# Redesigning a minibinder against a Methanosarcina glycoside hydrolase

The target was a glycoside hydrolase family 15 protein from Methanosarcina, possibly a single domain of it.

Target sequence: MPVESYDLWEERRGIFTFTASAVYRGLLSGEKLSRLVGDKETYKTCILRYSKLKKAILKELYDNERGIFLRGINYKNHNIKNKSLDRTVDSSVYGIFEFNLLPADEPRVIRTMRNLEQKLWVPETGGLARYENDFYYRQEGRTKSNPWLICTLWLAKWYIAKAKEIKDLEKALELINWVADNSLETGIMPEQIDSLTGEPLSVAPLTWSHAEFVDTIIRYQEKKKALYEN

Starting 76-residue minibinder: GDSFESFIDLSDEEERKELISALKSSAASFWVDKIGKKNPKNAEILIEQLSKIAKSSGENNPYIEAYIRRLRKYIS

Computed backbone of the complex, before any changes:
């Protein structure tokens, strides 16, 4: 497992599913580049390391009781036997499929993504919140977390990745359109919107929102093209 | 000889796609430097192979051009 770090939201320390999956993808990159050059020593090292890491993620970051991946874990006093689980439902666990640890249609990924879709969906406005009990920029009197454009796009990416035929892309397009509809009239994309009124909150523009939107559109178009050619 | 022979099939579209995806990861920069610094011949092979991928992909790959520029420093 990698060492402790801050989470994707920069709010807490631990060993997180997102970060561990990103390290796994980095080792996959090492394998591909070492094969491209013919460096068999680096190639074998990368395979050994990412194989051990994958086993550790599936063992330590998977919640067998709920059948989904955890946000993270902590080892108290750096003792492997003193492990605490972060069971908070968090959209960042999408990293499991995004960083190629498991396919998007793998049963554990499906359960994880359906659970976060159910738990984090904001019914009044649509859109997906970051994680359970997120109070960041929550307006007075609200009982729901604010939906984030990027988290909604990560859900769209899941629907794109697992699609087997054209009709499977309908939900992804709905999510993409939701993001476009909740941008400012100028096309500027905020970080999040109010869970009740839909008013943009926090930073606008957020470069991250724009980057995720473009990337999601490209993936949608590539998948649609691939499905038509079959 | 053998240590510099590629064993990725670049004619396989899926292997090419997986390689391009790997090159987009934030860790690719580290591996380009690590493999390229091992010796100048690794840097030469990487530049040649990355140039072929950029040409054959038909896509704009500015990160590949950045890697090629960095690698040239290891052979000059």
């Amino acid at each position: 497992m990698p060492v402790e770090s801050y989470d994707l939201w920069e709010e807490r320390r631990g060993i997180f599913t997102f970060t561990a999956s990103a390290v796994y993808r980095g080792l996959l990159s090492g394998e591909k580049l070492s094969r491209l050059v013919g460096d068999k020593e680096t190639y074998k090292t990368c395979i050994l390391r990412y194989s051990k890491l994958k086993k550790a993620i599936l063992k330590e970051l998977y919640d067998n009781e709920r059948g989904i991946f955890l946000r993270g874990i902590n080892y108290k006093n750096h003792n492997i036997k003193n492990k605490s689980l972060d069971r908070t439902v968090d959209s960042s666990v999408y990293g499991i499929f995004e960083f190629n640890l498991l396919p998007a249609d793998e049963p554990r990924v499906i359960r994880t993504m359906r659970n976060l879709e159910q738990k984090l969906w904001v019914p009044e406005t649509g859109g997906l919140a970051r994680y359970e009990n997120d109070f960041y920029y929550r307006q007075e009197g609200r009982t729901k977390s604010n939906p984030w454009l990027i988290c909604t796009l990560w859900l769209a990416k899941w629907y794109i990745a697992k699609a087997k035929e054209i009709k499977d892309l309908e939900k992804a397009l709905e999510l993409i359109n939701w993001v476009a509809d909740n941008s400012l009239e100028t096309g500027i994309m905020p970080e999040q919107i109010d869970s009740l009124t839909g008013e943009p909150l926090s930073v606008a523009p957020l470069t991250w929102s724009h980057a995720e939107f473009v990337d999601t559109i490209i993936r949608y178009q590539e998948k649609k093209k691939a499905l038509y050619e079959n | 000889g053998d240590s510099f022979e590629s064993f990725i099939d670049l004619s396989d579209e899926e292997e090419r796609k997986e390689l391009i995806s790997a090159l987009k990861s934030s860790a690719a920069s580290f591996w380009v430097d690590k493999i390229g610094k091992k010796n100048p011949k690794n840097a030469e092979i990487l530049i040649e192979q990355l140039s072929k991928i950029a040409k054959s992909s038909g896509e704009n790959n500015p990160y590949i051009e950045a890697y090629i520029r960095r690698l040239r420093k290891y052979i000059s």

The mostly helical site centered on target residues Arg25 to Cys46. It offered hydrophobic Leu33, Leu36 and Val37, small Gly26, Ser29 and Gly30, and charged Arg25, Lys32, Arg35 and Asp39.

All structures and binding changes described here were computational predictions, not observations. Each variant added the binder mutations in its heading to the incumbent, the best design up to that point.

## Alanine 22 to methionine, valine 32 to arginine

Binder Ala22 lay against target Ser29 and Lys32, its backbone hydrogen-bonding to the serine, while binder Val32 grazed target Leu33. The variant ranked lower. It could not be placed reliably, perhaps because methionine needed more room than alanine's close fit allowed.

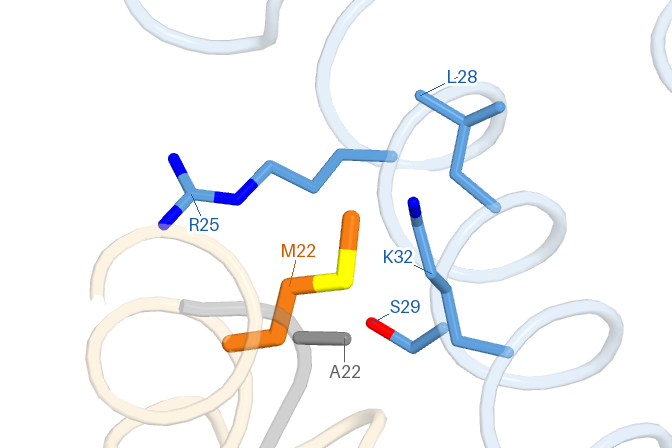
Alanine 22 (old side chain, gray) to methionine (new, orange), with target Arg25, Ser29 and Lys32 in blue. Here and below, any dashes link polar atoms that lie close in one sampled model; a bond that most other predictions lack is treated as absent in the text.

## Leucine 10 to serine, leucine 23 to tryptophan, alanine 27 to proline

Binder Leu10 brushed target Leu36, while Leu23 and Ala27 of the binder met target Leu33 and Gly26, respectively. These mutations were predicted to weaken binding. No dependable structure emerged; tryptophan's bulk or proline's backbone constraints may have interfered.

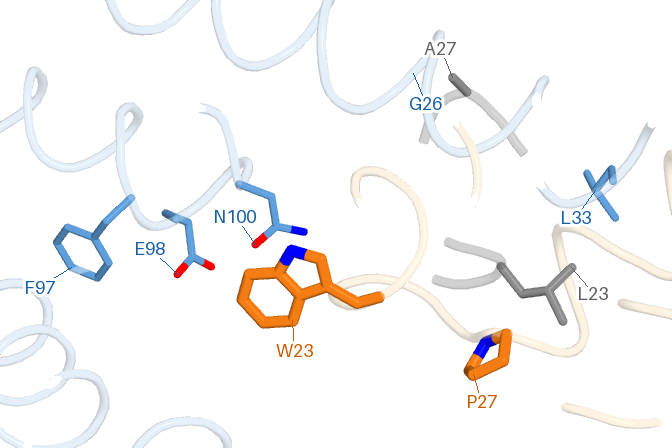
Leucine 23 to tryptophan and alanine 27 to proline, with target Gly26 and Leu33.

## Glutamate 5 to aspartate, lysine 38 to methionine

Binder Glu5 skimmed target Gly38, and binder Lys38 formed a salt bridge with target Asp39 and a hydrogen bond with target Thr42. The calculation disfavored the pair. Its placement was uncertain, but uncharged methionine could not have preserved the salt bridge, a plausible cost.

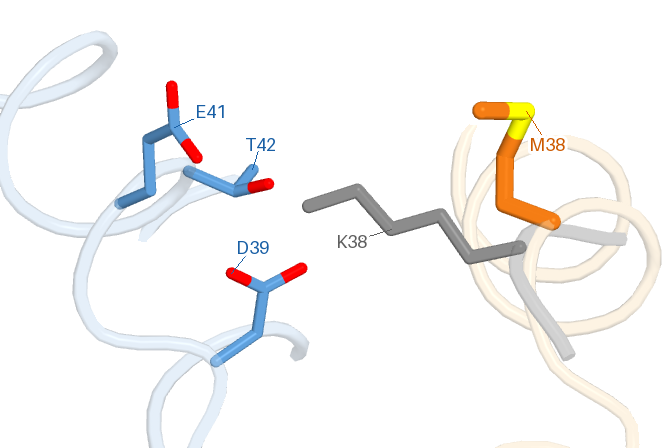
Lysine 38 to methionine, with target Asp39, Glu41 and Thr42.

## Glutamate 5 to valine, glutamate 18 to aspartate

Binder Glu5 lay at the margin by target Gly38, whereas binder Glu18 formed a salt bridge with target Lys32. The change was predicted to be neutral, and the incumbent stayed. Valine made only glancing contacts and the shorter aspartate scarcely reached the lysine, suggesting that this bridge was dispensable.

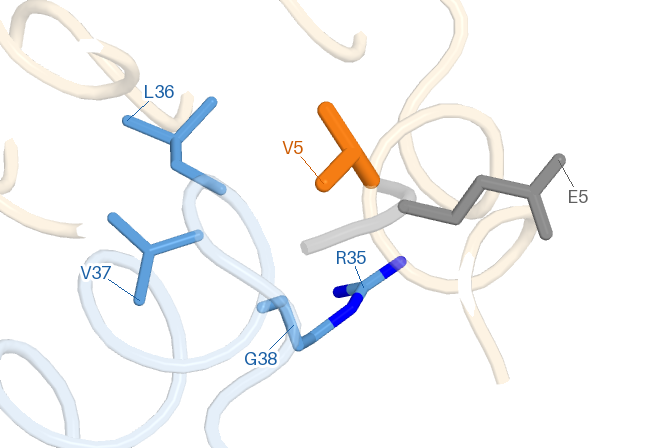
Glutamate 5 to valine, with target Arg35 through Gly38.

## Alanine 27 to leucine, glutamine 49 to isoleucine

Binder Ala27 rested on target Gly26, and binder Gln49 on target Leu36. The combination was predicted to be deleterious. Its binding geometry was unresolved, though a larger residue facing glycine may have held the helices apart.

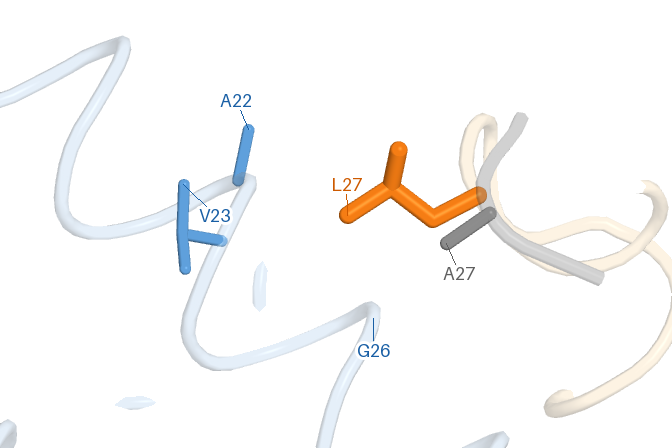
Alanine 27 to leucine, with target Ala22, Val23 and Gly26.

## Isoleucine 8 to leucine, serine 25 to histidine, isoleucine 53 to glutamate

Binder Ile8 contacted target Lys32, Arg35 and Leu36, binder Ser25 hydrogen-bonded to target Ser29, and binder Ile53 touched target Leu36. This variant ranked lower. With no trustworthy structure, a lost hydrogen bond or a charge beside leucine remained only possible explanations.

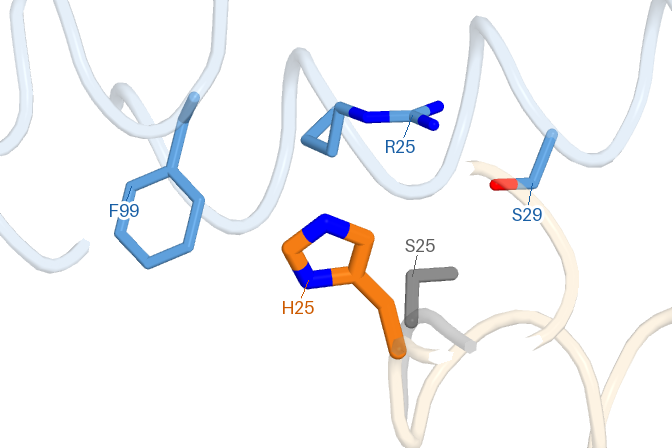
Serine 25 to histidine, with target Arg25, Ser29 and Phe99.

## Asparagine 42 to tyrosine, isoleucine 53 to leucine

In the binder's third helix, Asn42 touched target Val37 and Ile53 touched target Leu36. The pair was predicted to strengthen binding and was carried forward. Tyrosine reached both Val37 and Asp39 of the target, while the new leucine made no lasting contact and binder Phe7 lost some of its own. The ring's broader coverage probably helped, although neither mutation was tested alone.

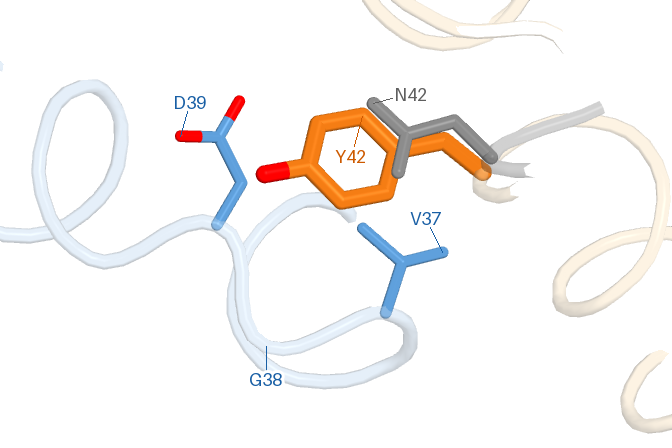
Asparagine 42 to tyrosine, with target Val37, Gly38 and Asp39.

## Serine 6 to tyrosine, tryptophan 31 to methionine, glutamine 49 to tyrosine

Binder Ser6 now shared a backbone hydrogen bond with target Gly38, and binder Gln49 met target Leu36. Trp31, in the binder's second helix, hydrogen-bonded to the target's Gly26 backbone and covered its Ser29, Gly30, Thr42 and Cys46. The variant was disfavored by the calculation.

Binder Tyr6 met target Arg35 and binder Tyr49 stayed on target Leu36, but methionine retained only target Gly30. Losing the broad indole ring and its hydrogen bond was the likeliest cost.

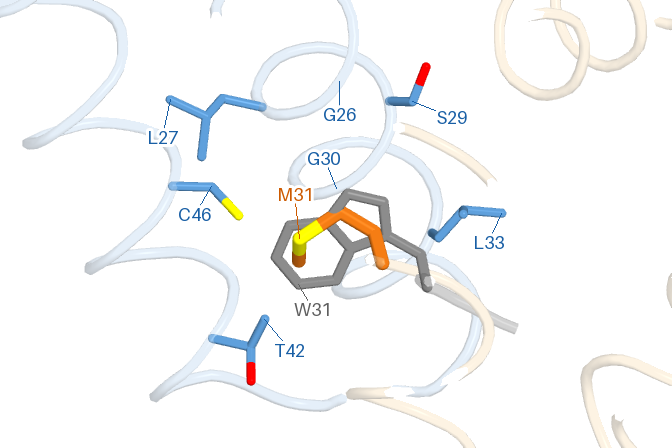
Tryptophan 31 to methionine, with target Gly26, Gly30, Thr42 and Cys46.

## Glutamate 5 to threonine, tryptophan 31 to alanine

Binder Glu5 lightly touched target Arg35 and Tyr43, while binder Trp31 covered the patch around target Gly30. The variant ranked far lower. Threonine remained peripheral, alanine reached only target Ser29, and binder Ser25 lost its hydrogen bond. Glycines leave a shallow hollow on a helix, which alanine presumably could not fill.

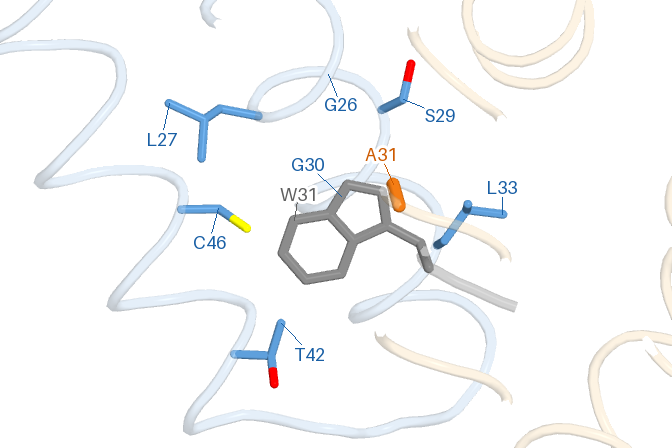
Tryptophan 31 to alanine, with target Gly26, Ser29 and Gly30.

## Aspartate 2 to histidine, serine 6 to tyrosine, leucine 23 to phenylalanine

Binder Asp2 had no stable partner, while Ser6 and Leu23 of the binder engaged target Gly38 and Leu33, respectively. Binding was predicted to weaken. Neither histidine nor tyrosine held a contact. Phenylalanine added target Leu36, but binder Ala22 lost its hydrogen bond, hinting that the ring disturbed the first helix's fit.

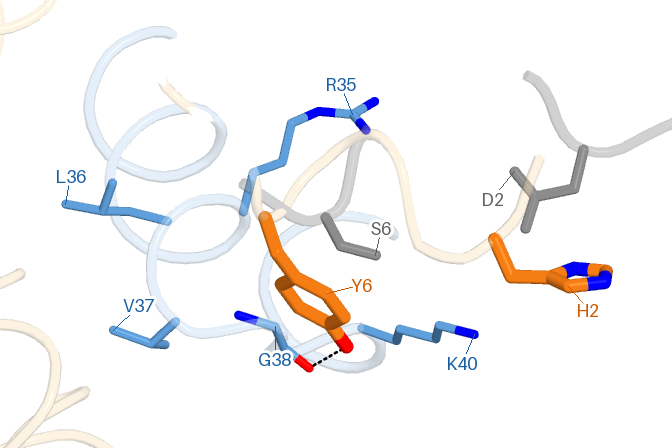
Serine 6 to tyrosine and aspartate 2 to histidine, with target Arg35 through Gly38.

## Serine 21 to aspartate, alanine 28 to glutamate

Binder Ser21 hydrogen-bonded to target Arg25 through backbone and side chain, and binder Ala28 grazed target Leu33. The calculation strongly disfavored this variant and found no reliable placement. Aspartate can pair with arginine, but any such gain may have been outweighed by forcing glutamate against a hydrophobic surface.

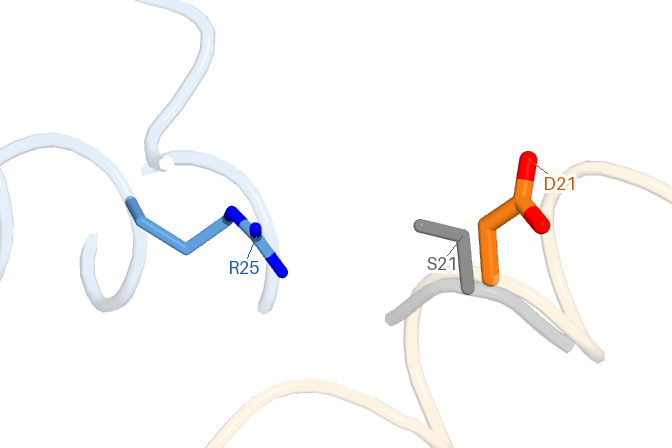
Serine 21 to aspartate, with target Arg25.

## Leucine 19 to isoleucine, isoleucine 45 to aspartate

Binder Leu19 leaned on target Leu36, and binder Ile45 on target Val37. The variant ranked higher and became the incumbent. Isoleucine added target Lys32, and aspartate kept the valine contact. Binder Ala22 gained target Leu33 but lost its hydrogen bond, and binder Ile35 lost target Val37. The first helix may have settled better, though these mixed changes gave no clear explanation.

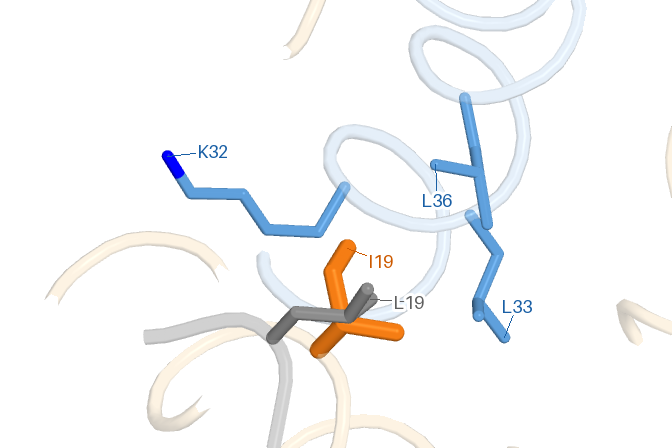
Leucine 19 to isoleucine, with target Lys32, Leu33 and Leu36.

## Serine 6 to arginine, leucine 23 to phenylalanine, aspartate 45 to leucine

Binder Ser6 now skimmed target Arg35 and Gly38, binder Leu23 met target Leu33, and binder Asp45 met target Val37. Together the mutations were predicted to be deleterious. Leucine kept the valine contact and phenylalanine again added target Leu36, but binder Ile8 lost target Arg35, which the new arginine brushed. Crowding or charge repulsion could have contributed.

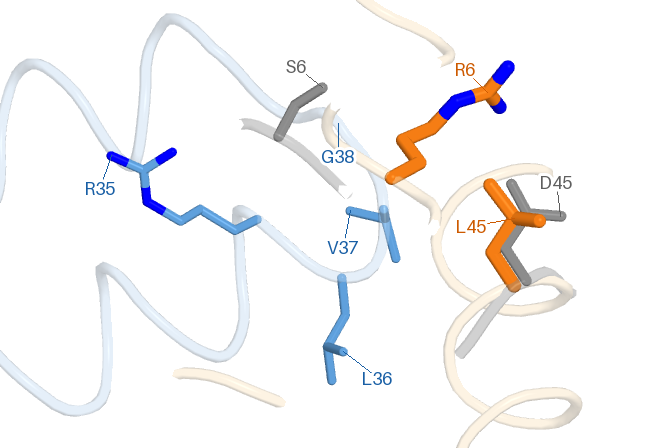
Serine 6 to arginine and aspartate 45 to leucine, with target Arg35 and Val37.

## Leucine 10 to proline, isoleucine 35 to valine

Binder Leu10 sat against target Leu36, and binder Ile35 against target Leu33 and Ser34. The pair was predicted to weaken binding greatly. Proline made no persistent contact, valine kept only the serine, and binder Ala22 also lost target Leu33. Reduced burial of both target leucines was a likely cause.

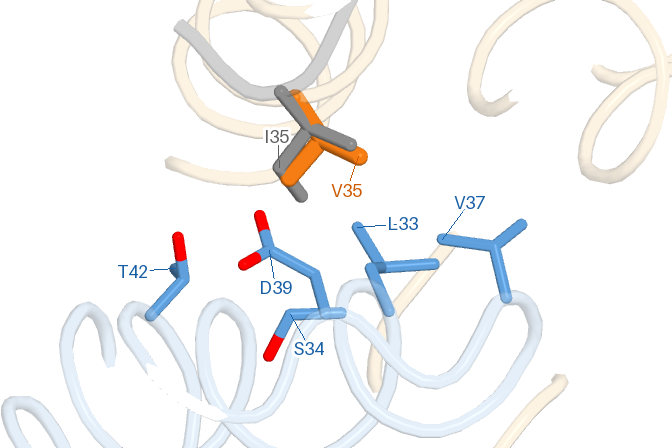
Isoleucine 35 to valine, with target Leu33, Ser34 and Val37.

## Isoleucine 19 to threonine, serine 25 to alanine

Binder Ile19 contacted target Lys32 and Leu36, while binder Ser25 hydrogen-bonded to target Ser29. This variant ranked much lower. The complex could not be modelled with confidence, but threonine offered less hydrophobic surface and alanine lacked a hydroxyl, so either might have mattered.

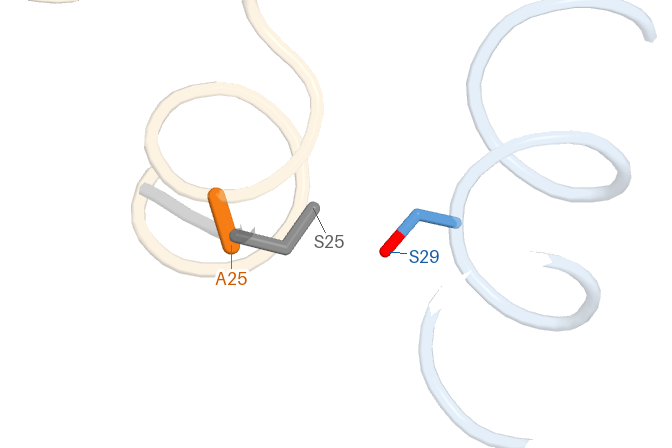
Serine 25 to alanine, with target Ser29.

## Phenylalanine 4 to methionine, glutamate 5 to tyrosine

Binder Phe4 lay on target Arg35, which binder Glu5 only grazed. The ranking hardly moved, so the incumbent remained. Methionine lost the contact, tyrosine stayed marginal, and binder Gln49 gained a hydrogen bond to the target's Leu36 backbone. This end of the loop appeared tolerant.

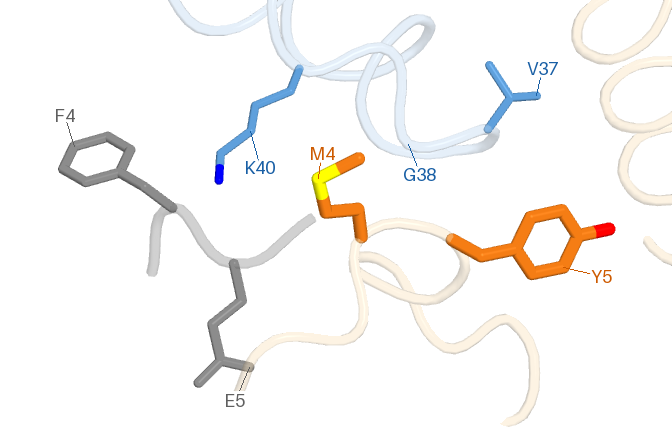
Phenylalanine 4 to methionine and glutamate 5 to tyrosine, with target Val37, Gly38 and Lys40.

## Phenylalanine 4 to arginine, leucine 10 to isoleucine, aspartate 45 to histidine

Binder Phe4, Leu10 and Asp45 touched target Arg35, Leu36 and Val37, respectively. The set was predicted to be neutral and was not kept. Arginine found no steady partner, isoleucine's contact was faint, and histidine still met the valine, suggesting that binder position 45 did not require a negative charge.

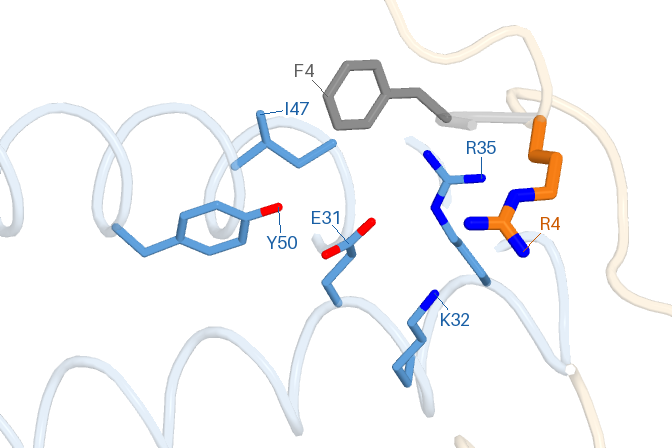
Phenylalanine 4 to arginine, with target Glu31, Lys32 and Arg35.

## Phenylalanine 7 to aspartate, leucine 46 to phenylalanine, leucine 50 to phenylalanine

Binder Phe7 and Leu50 lacked stable target contacts in the incumbent, while binder Leu46 touched target Leu36 and Val37. The calculation favored this variant, making it the incumbent.

Aspartate formed a salt bridge with target Arg35. Both phenylalanines reached target Leu33 and Leu36, and binder Phe46 retained target Val37. Charge pairing and fuller hydrophobic burial plausibly both helped, though their shares could not be separated.

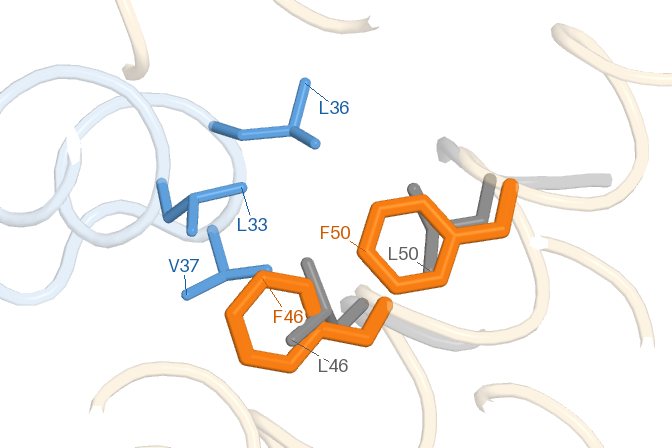
Leucines 46 and 50 to phenylalanine, with target Leu33, Leu36 and Val37.

## The resulting design

That variant was the overall best and ranked far higher than the start. It carried the new binder residues Asp7, Ile19, Tyr42, Asp45, Phe46, Phe50 and Leu53.

Final sequence: GDSFESDIDLSDEEERKEIISALKSSAASFWVDKIGKKNPKYAEDFIEQFSKLAKSSGENNPYIEAYIRRLRKYIS

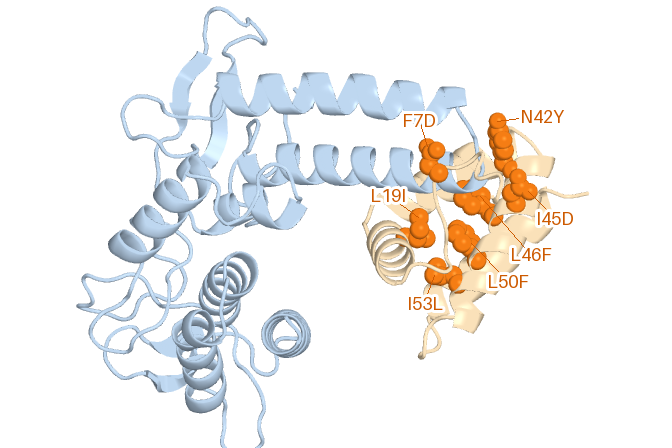
The final complex, with the target pale blue, the binder pale orange and the mutated side chains as orange spheres.

## What this target wants from a binder

Because mutations always came in groups, preferences at single positions were inferences. The predictions favored hydrophobic coverage of target Leu33, Leu36 and Val37, with aliphatic residues at binder positions 8, 10, 19 and 23 and aromatic rings at 42, 46 and 50. They also favored keeping binder Trp31 over target Gly30, with a full-sized Ile35 one turn along the binder's helix.

Around that core, the favored designs kept alanines at binder positions 22, 27 and 28 and hydrogen-bonding serines at 21 and 25. The best paired binder Lys38 with target Asp39 and Glu41, and binder Asp7 with target Arg35. Binder positions 4, 5, 18 and 45 appeared more permissive.

The predictions argued against shrinking binder Trp31 or Ile35, enlarging the close-fitting alanines or Leu23, replacing those serines or Lys38, and putting polar residues or proline where the binder covered the target's leucines.